# Fitting a nanobody to an Enterococcus iron chaperone

This site on an Enterococcus iron chaperone sets tyrosine and methionine side chains beside histidines, lysines and exposed backbone. How does a nanobody cover the oily parts without stranding polar groups away from water? Every structure and outcome here is a model prediction, and experiments might disagree.

Target: MDAYLHAQPLARQEILTKVRQLIRQGAPEAIEKISYGMPTFWQGENVVHFANFKHHLGFYPTPEAISHFANQLTDYKTSKGAVQFPYSQAIPYELIGDITRWKVAQMEKK

Starting nanobody: QVQLQESGGGLVQAGGSLRLSCAASGNTDDLAIMGWYRQAPGKEREFVAAIDYDGATEYADSVKGRFTISRDNAKNTVYLQMNSLKPEDTAVYYCASDSERYWGQGTQVTVSS

A model of the two together, with the target as the first chain:
Amino acid sequence: MDAYLHAQPLARQEILTKVRQLIRQGAPEAIEKISYGMPTFWQGENVVHFANFKHHLGFYPTPEAISHFANQLTDYKTSKGAVQFPYSQAIPYELIGDITRWKVAQMEKK
Amino acid sequence: QVQLQESGGGLVQAGGSLRLSCAASGNTDDLAIMGWYRQAPGKEREFVAAIDYDGATEYADSVKGRFTISRDNAKNTVYLQMNSLKPEDTAVYYCASDSERYWGQGTQVTVSS
């Protein structure tokens, strides 16, 4: 996780560090790892992934999370299991945390 | 359940090219990210490339500029175009999906010097 963040452009590192912190707060028992070359939070299975791209933050909380939060994601490009948060807009840190907490709650119901 | 089937491996001389395919079938509802990993004999499996549903890509540093990942969402298929192959690219190449829960059986790529 640290190596990935430090390899990113300096202008992105502050945003990505804050995203990491908000996801960790929402998944406090999850382990940080790299999957698909992307930062990943794992708690018995993958909780979420995120990645820095040139013009957006990629966030991958699964299709169920995208469907559940659809009304709060209307301003963003979404697809199966993914949402793009453009850097031209403020990154919705609280929403990222909310989605993460919801995802963990779904996983713990198993 | 997702089934992944790799194809396109083979023997090629250094400097050559191969194109791998990975077709997904079964419950394909969560194919947000698909990717390629490889494992050489006696080594740990390592990340090669990944692509999301919208075409955003990640590459391992060792393959950047030589390999290109792409996907055809209508066919649920991911491709790996491998150019300028080197002997160190020799490995079994695996397709992965669904947060790395599902893996293909692998396809052998052998690059001779």

Numbering runs sequentially along each chain, without an antibody scheme. Each candidate is built on the running best and compared with it.

## L to D at position 31, S to D at position 99

Q: Binder L31 in CDR1 has no steady contact. S99 in CDR3 hydrogen-bonds to target H49 and, through backbone, to Y36 and N46. Does the nanobody bind better with these substitutions?

A: Yes, better, the model predicts, and both carry forward. D99 keeps the same partners and D31 finds none, so their contacts leave the gain unexplained.

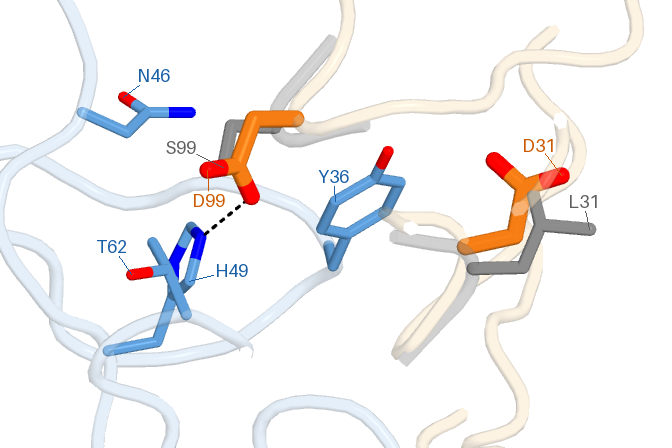
S to D at 99 and L to D at 31 near target Y36, N46 and H49, with old side chains gray, new ones orange and target residues blue. In every panel, a dashed line is a polar contact in that particular model; the text counts only contacts that most of the models share.

## I to E at position 33

Q: Binder I33 in CDR1 rests against target Y36, M38, H49 and Y60. Would glutamate make the binder better?

A: Probably not; it looks far worse, and I33 stays. The model cannot place this candidate with confidence. Burying a charge among these largely hydrophobic neighbours is likely costly.

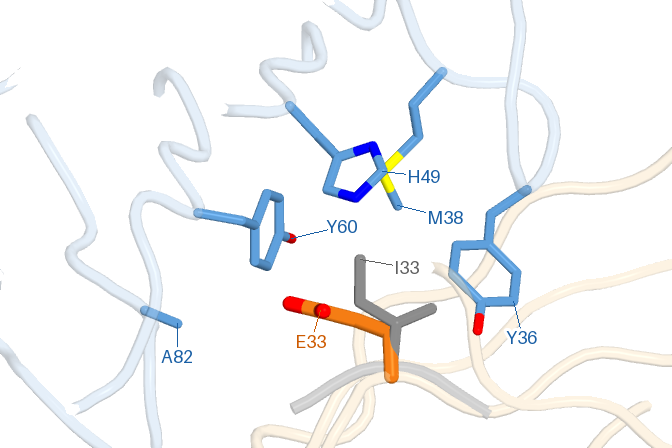
I to E at 33, laid onto the earlier pose, with target Y36, M38, H49 and Y60.

## E to V at position 58

Q: Binder E58 in CDR2 lies against target M38 and F53. What effect does valine have on binding?

A: Favourable: predicted binding improves, and V58 joins the running best. It keeps both neighbours and adds target G37. A compact hydrocarbon plausibly suits this oily patch better than a carboxylate.

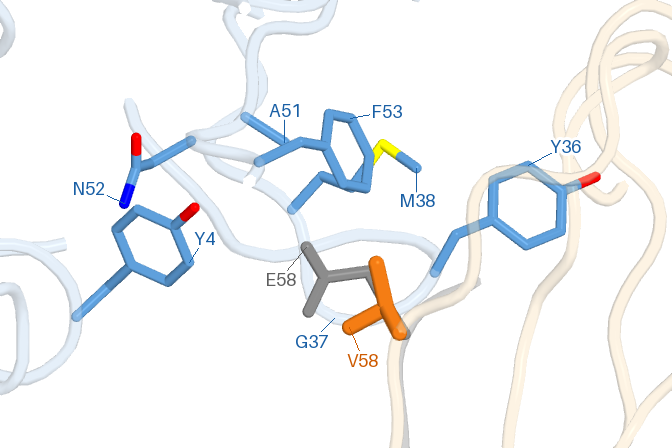
E to V at 58 with target G37, M38 and F53.

## D to E at positions 30 and 54

Q: Binder D30 touches target P63, and D54 hydrogen-bonds to target S79. Does lengthening both strengthen or weaken the complex?

A: Neither, by prediction, so both aspartates stay. E30 leaves P63, while E54 trades the hydrogen bond for a salt bridge with target K77. Gains and losses may cancel.

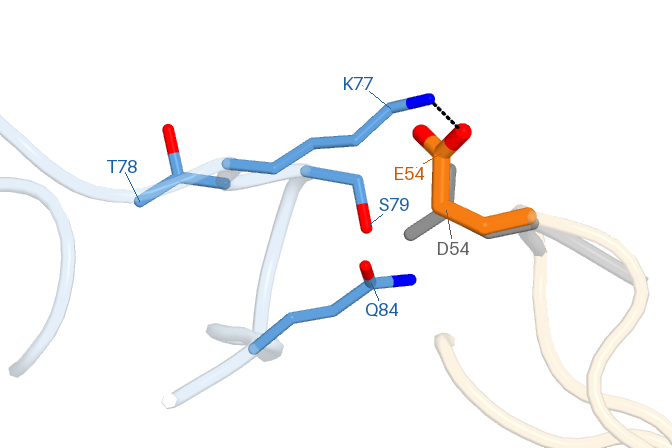
D to E at 54 with target K77 and S79.

## D to E at position 98

Q: Binder D98 in CDR3 only grazes target Y36. Is binding better with glutamate?

A: No, it is predicted to be about the same, and D98 remains. E98 is equally peripheral, so its extra length presumably finds little use.

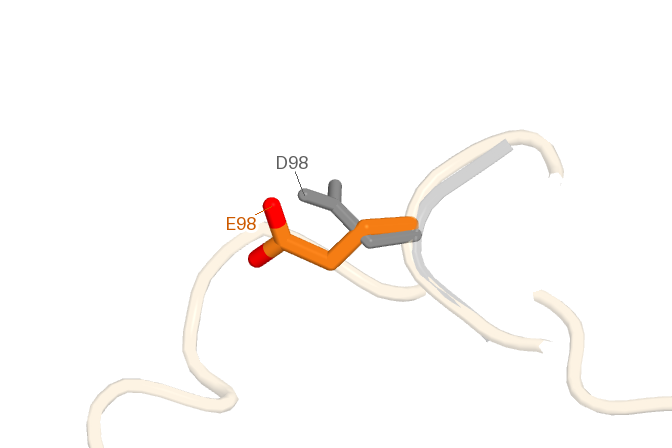
D to E at 98, with no target residue near enough to draw.

## I to M at position 33, D to N at position 54

Q: Binder I33 sits among target Y36, M38, H49 and Y60, while D54 bonds to target S79. Would this pair help?

A: Probably not; it looks worse and is dropped. M33 loses H49, and N54 exchanges the S79 bond for contact with target K77. Flexible methionine may fill the space less snugly, but either substitution could be responsible.

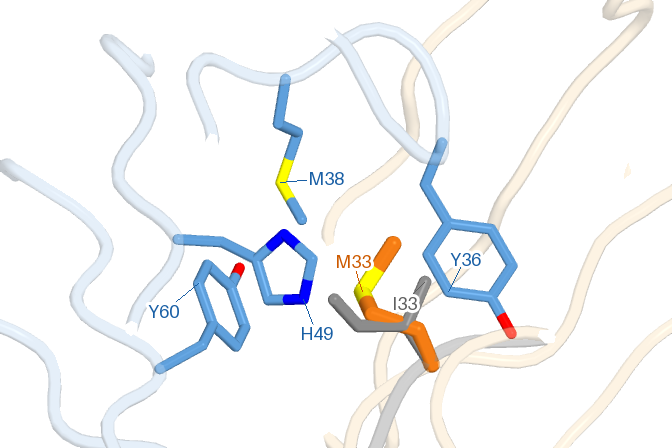
I to M at 33 with target Y36, M38, H49 and Y60.

## D to E at position 30

Q: Binder D30 touches target P63. How does glutamate here, on its own, affect binding?

A: Neutral: predicted binding is essentially unaltered, and D30 stays. E30 also reaches P63, suggesting that this edge accepts either length.

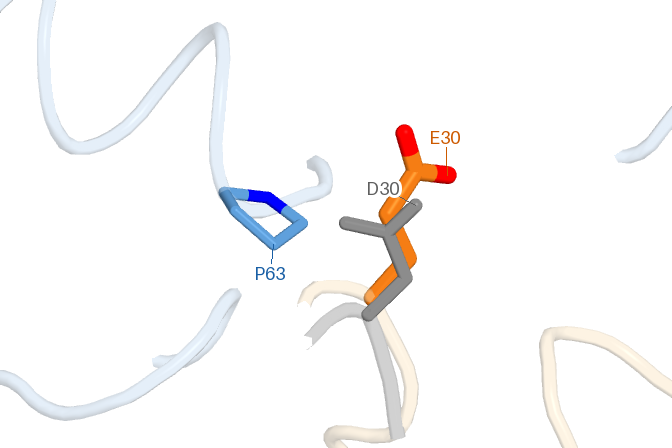
D to E at 30 with target P63.

## V to L at position 58

Q: Binder V58 meets target G37, M38 and F53. Does leucine strengthen or weaken the complex?

A: It weakens the modelled complex, so V58 stays. L58 lacks the G37 contact, as glutamate did. Shape seems to matter alongside hydrophobicity, with valine branching closer to the backbone.

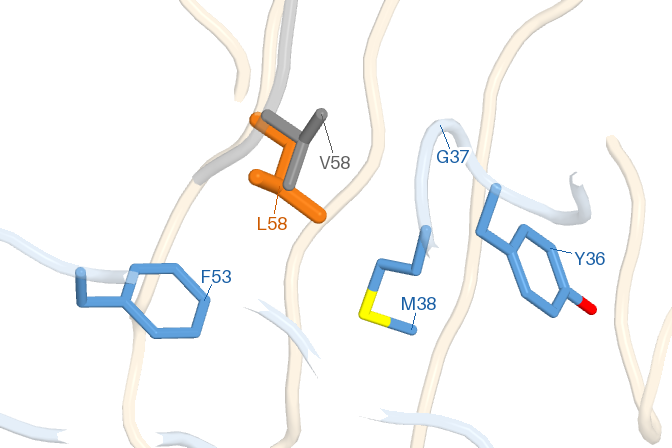
V to L at 58 with target G37, M38 and F53.

## A to Y at position 32, A to W at position 96

Q: Binder A32 lies against target G81, and A96 brushes target Y36. Does the nanobody bind better with aromatics at both?

A: No, worse in the prediction, and the alanines remain. Y32 spreads across target Y60, T62, P63, K80 and G81, and W96 meets Y36. However, binder Y37 loses its packing against Y36, and binder E100 its backbone bond there. Added bulk may displace established contacts.

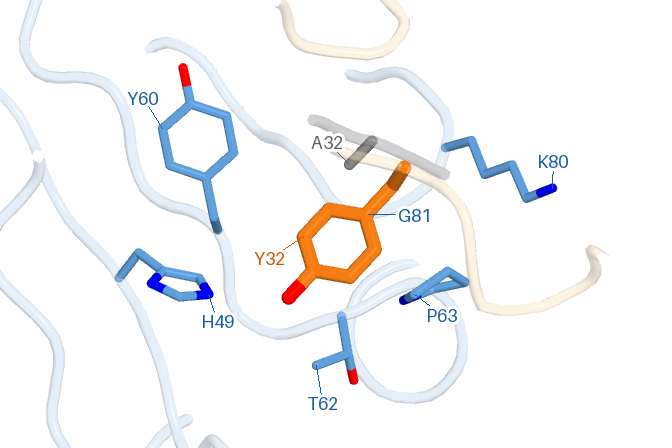
A to Y at 32 with target Y60, T62, P63, K80 and G81.

## D to I at position 52, D to Q at position 54

Q: In CDR2, binder D52 hydrogen-bonds to target Y60, and D54 to target S79. Would these replacements improve the binder?

A: Probably not; it looks far worse, and neither is kept. I52 touches target M38 and Y60 without a hydrogen bond, Q54 has no steady partner, and binder I33 loses M38. Removing both polar anchors may shift the fit.

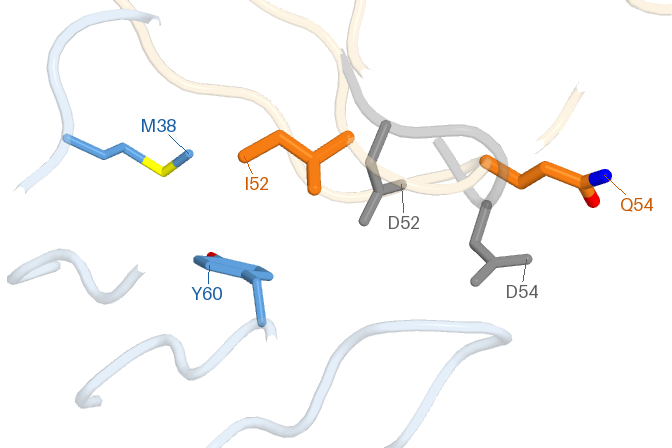
D to I at 52 and D to Q at 54 with target M38 and Y60, the old binder laid onto the new pose.

## A to N at position 56, D to S at position 98

Q: Binder A56 in CDR2 touches target F53, while D98 skims target Y36. What does this pair do to binding?

A: Favourable: computed binding improves, and both enter the running best. N56 keeps F53 and hydrogen-bonds to target H56, while binder D54 gains a bond to target Q84. S98 stays peripheral. The new bonds may help, though neither substitution is tested alone.

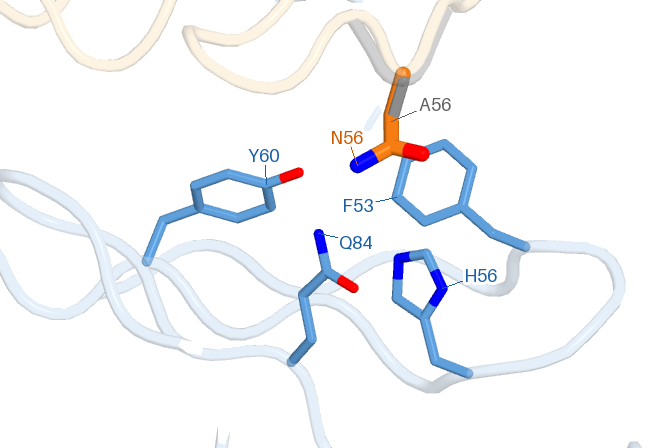
A to N at 56 with target F53, H56 and Q84.

## D to I at position 52

Q: Binder D52 both touches and hydrogen-bonds to target Y60. Does isoleucine alone strengthen or weaken the complex?

A: It is predicted to weaken it, so D52 stays. I52 adds target M38 but cannot bond to the tyrosine hydroxyl, and binder D54 loses its bond to target S79. Oily contact apparently cannot replace this polar arrangement.

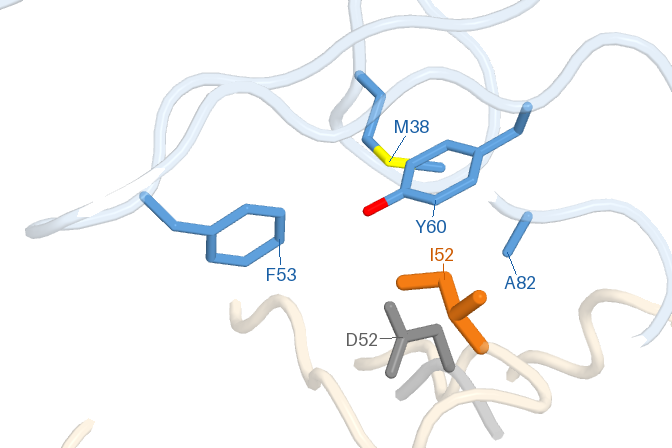
D to I at 52 with target M38 and Y60.

## G to A at position 35, D to N at position 52

Q: Binder G35 is just within reach of target Y36, and D52 bonds to target Y60. Is binding better with these substitutions?

A: No, far worse by prediction, and both are discarded. A35 presses against Y36, and N52 keeps the Y60 bond, yet binder contacts with target G81 and S79 disappear and binder I33 leaves target M38. The added methyl, the lost charge or both may unsettle the fit.

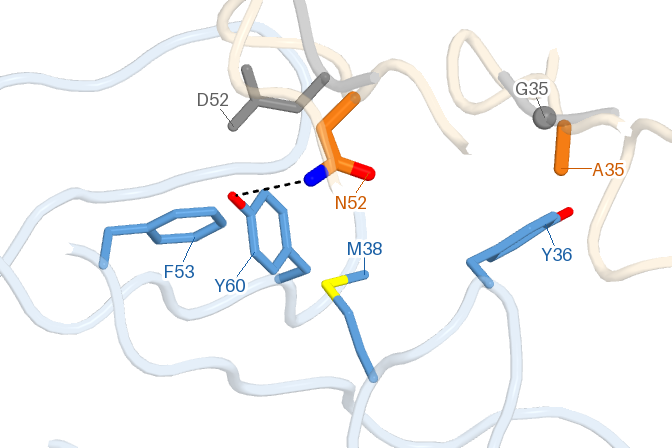
G to A at 35 and D to N at 52 with target Y36, M38 and Y60.

## R to W at position 101

Q: Binder R101 in CDR3 initially pairs with target E45 but has no steady contact in the running best. Would tryptophan help?

A: Probably not; it looks worse, and R101 stays. W101 has no steady contact either, so the cause is unclear. Longer-range attraction between arginine and E45 is one possibility.

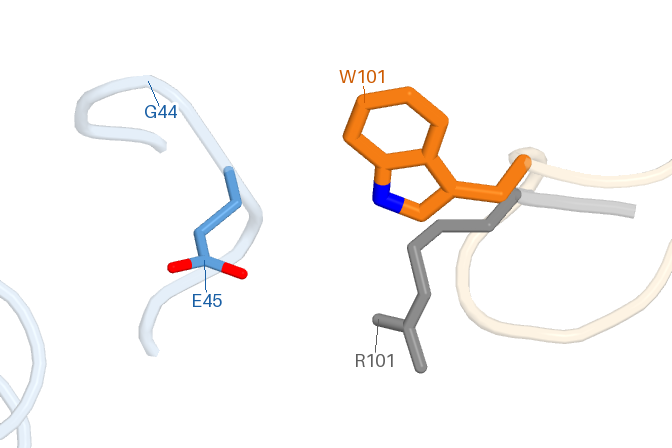
R to W at 101 with target G44 and E45.

## D to S at position 54, D to E at position 99

Q: Binder D54 hydrogen-bonds to target S79 and Q84. D99 bonds to target H49 and, through backbone, to Y36 and N46. How does this pair affect binding?

A: Favourable: predicted binding improves, and both carry forward. S54 keeps only S79. E99 retains its bonds, adds another to N46 and packs against target H49 and T62, while binder D31 gains a salt bridge with target K80. Glutamate's reach may help, but the credit cannot be separated.

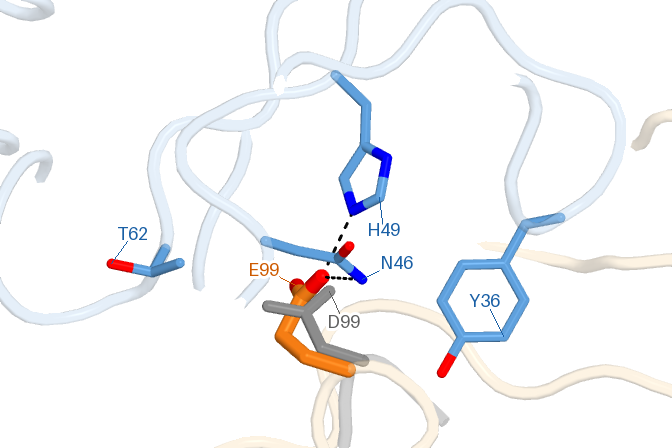
D to E at 99 with target Y36, N46, H49 and T62.

## D to S at position 52

Q: Binder D52 hydrogen-bonds to target Y60. Does serine strengthen or weaken the complex?

A: It weakens the predicted complex, and D52 remains. S52 touches Y60 without bonding. Binder R101 regains target E45, but binder D31 loses target K80 and binder I33 loses target M38. Aspartate's charge and shape may together help seat these loops.

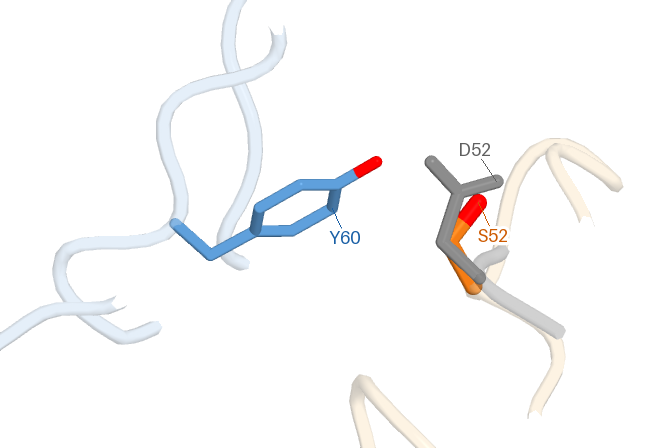
D to S at 52 with target Y60.

## What the predictions favor

The overall best, predicted to bind far better than the start, carries D31, S54, N56, V58, S98 and E99.

Final nanobody: QVQLQESGGGLVQAGGSLRLSCAASGNTDDDAIMGWYRQAPGKEREFVAAIDYSGNTVYADSVKGRFTISRDNAKNTVYLQMNSLKPEDTAVYYCASSEERYWGQGTQVTVSS

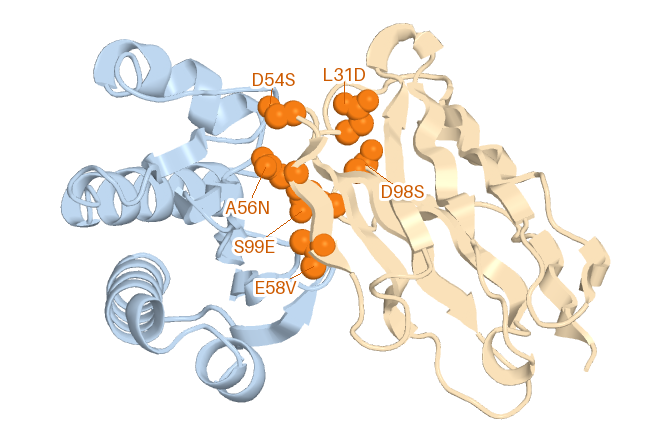
The whole final complex, target pale blue and binder pale orange, with side chains that differ from the start as orange spheres.

The predictions favor a close-fitting hydrophobic centre: binder I33 among target Y36, M38, H49 and Y60, and V58 against target G37, M38 and F53. Binder F47, A50, Y37 and E100 also hold target Y36, the latter two through hydrogen bonds.

Around this centre they favor polar groups of suitable reach, especially binder D52 at target Y60. With support only from paired substitutions, they also favor binder E99 at target N46 and H49, S54 at target S79, D31 at target K80, and N56 beside target F53, although its bond to target H56 does not persist.

They disfavor charge at binder position 33, leucine at 58, tryptophan at 101 and every tested replacement of D52. Added bulk at 32, 35 and 96 is suspect, though never tested singly, while lengthening the peripheral acids at 30 and 98 offers no predicted gain.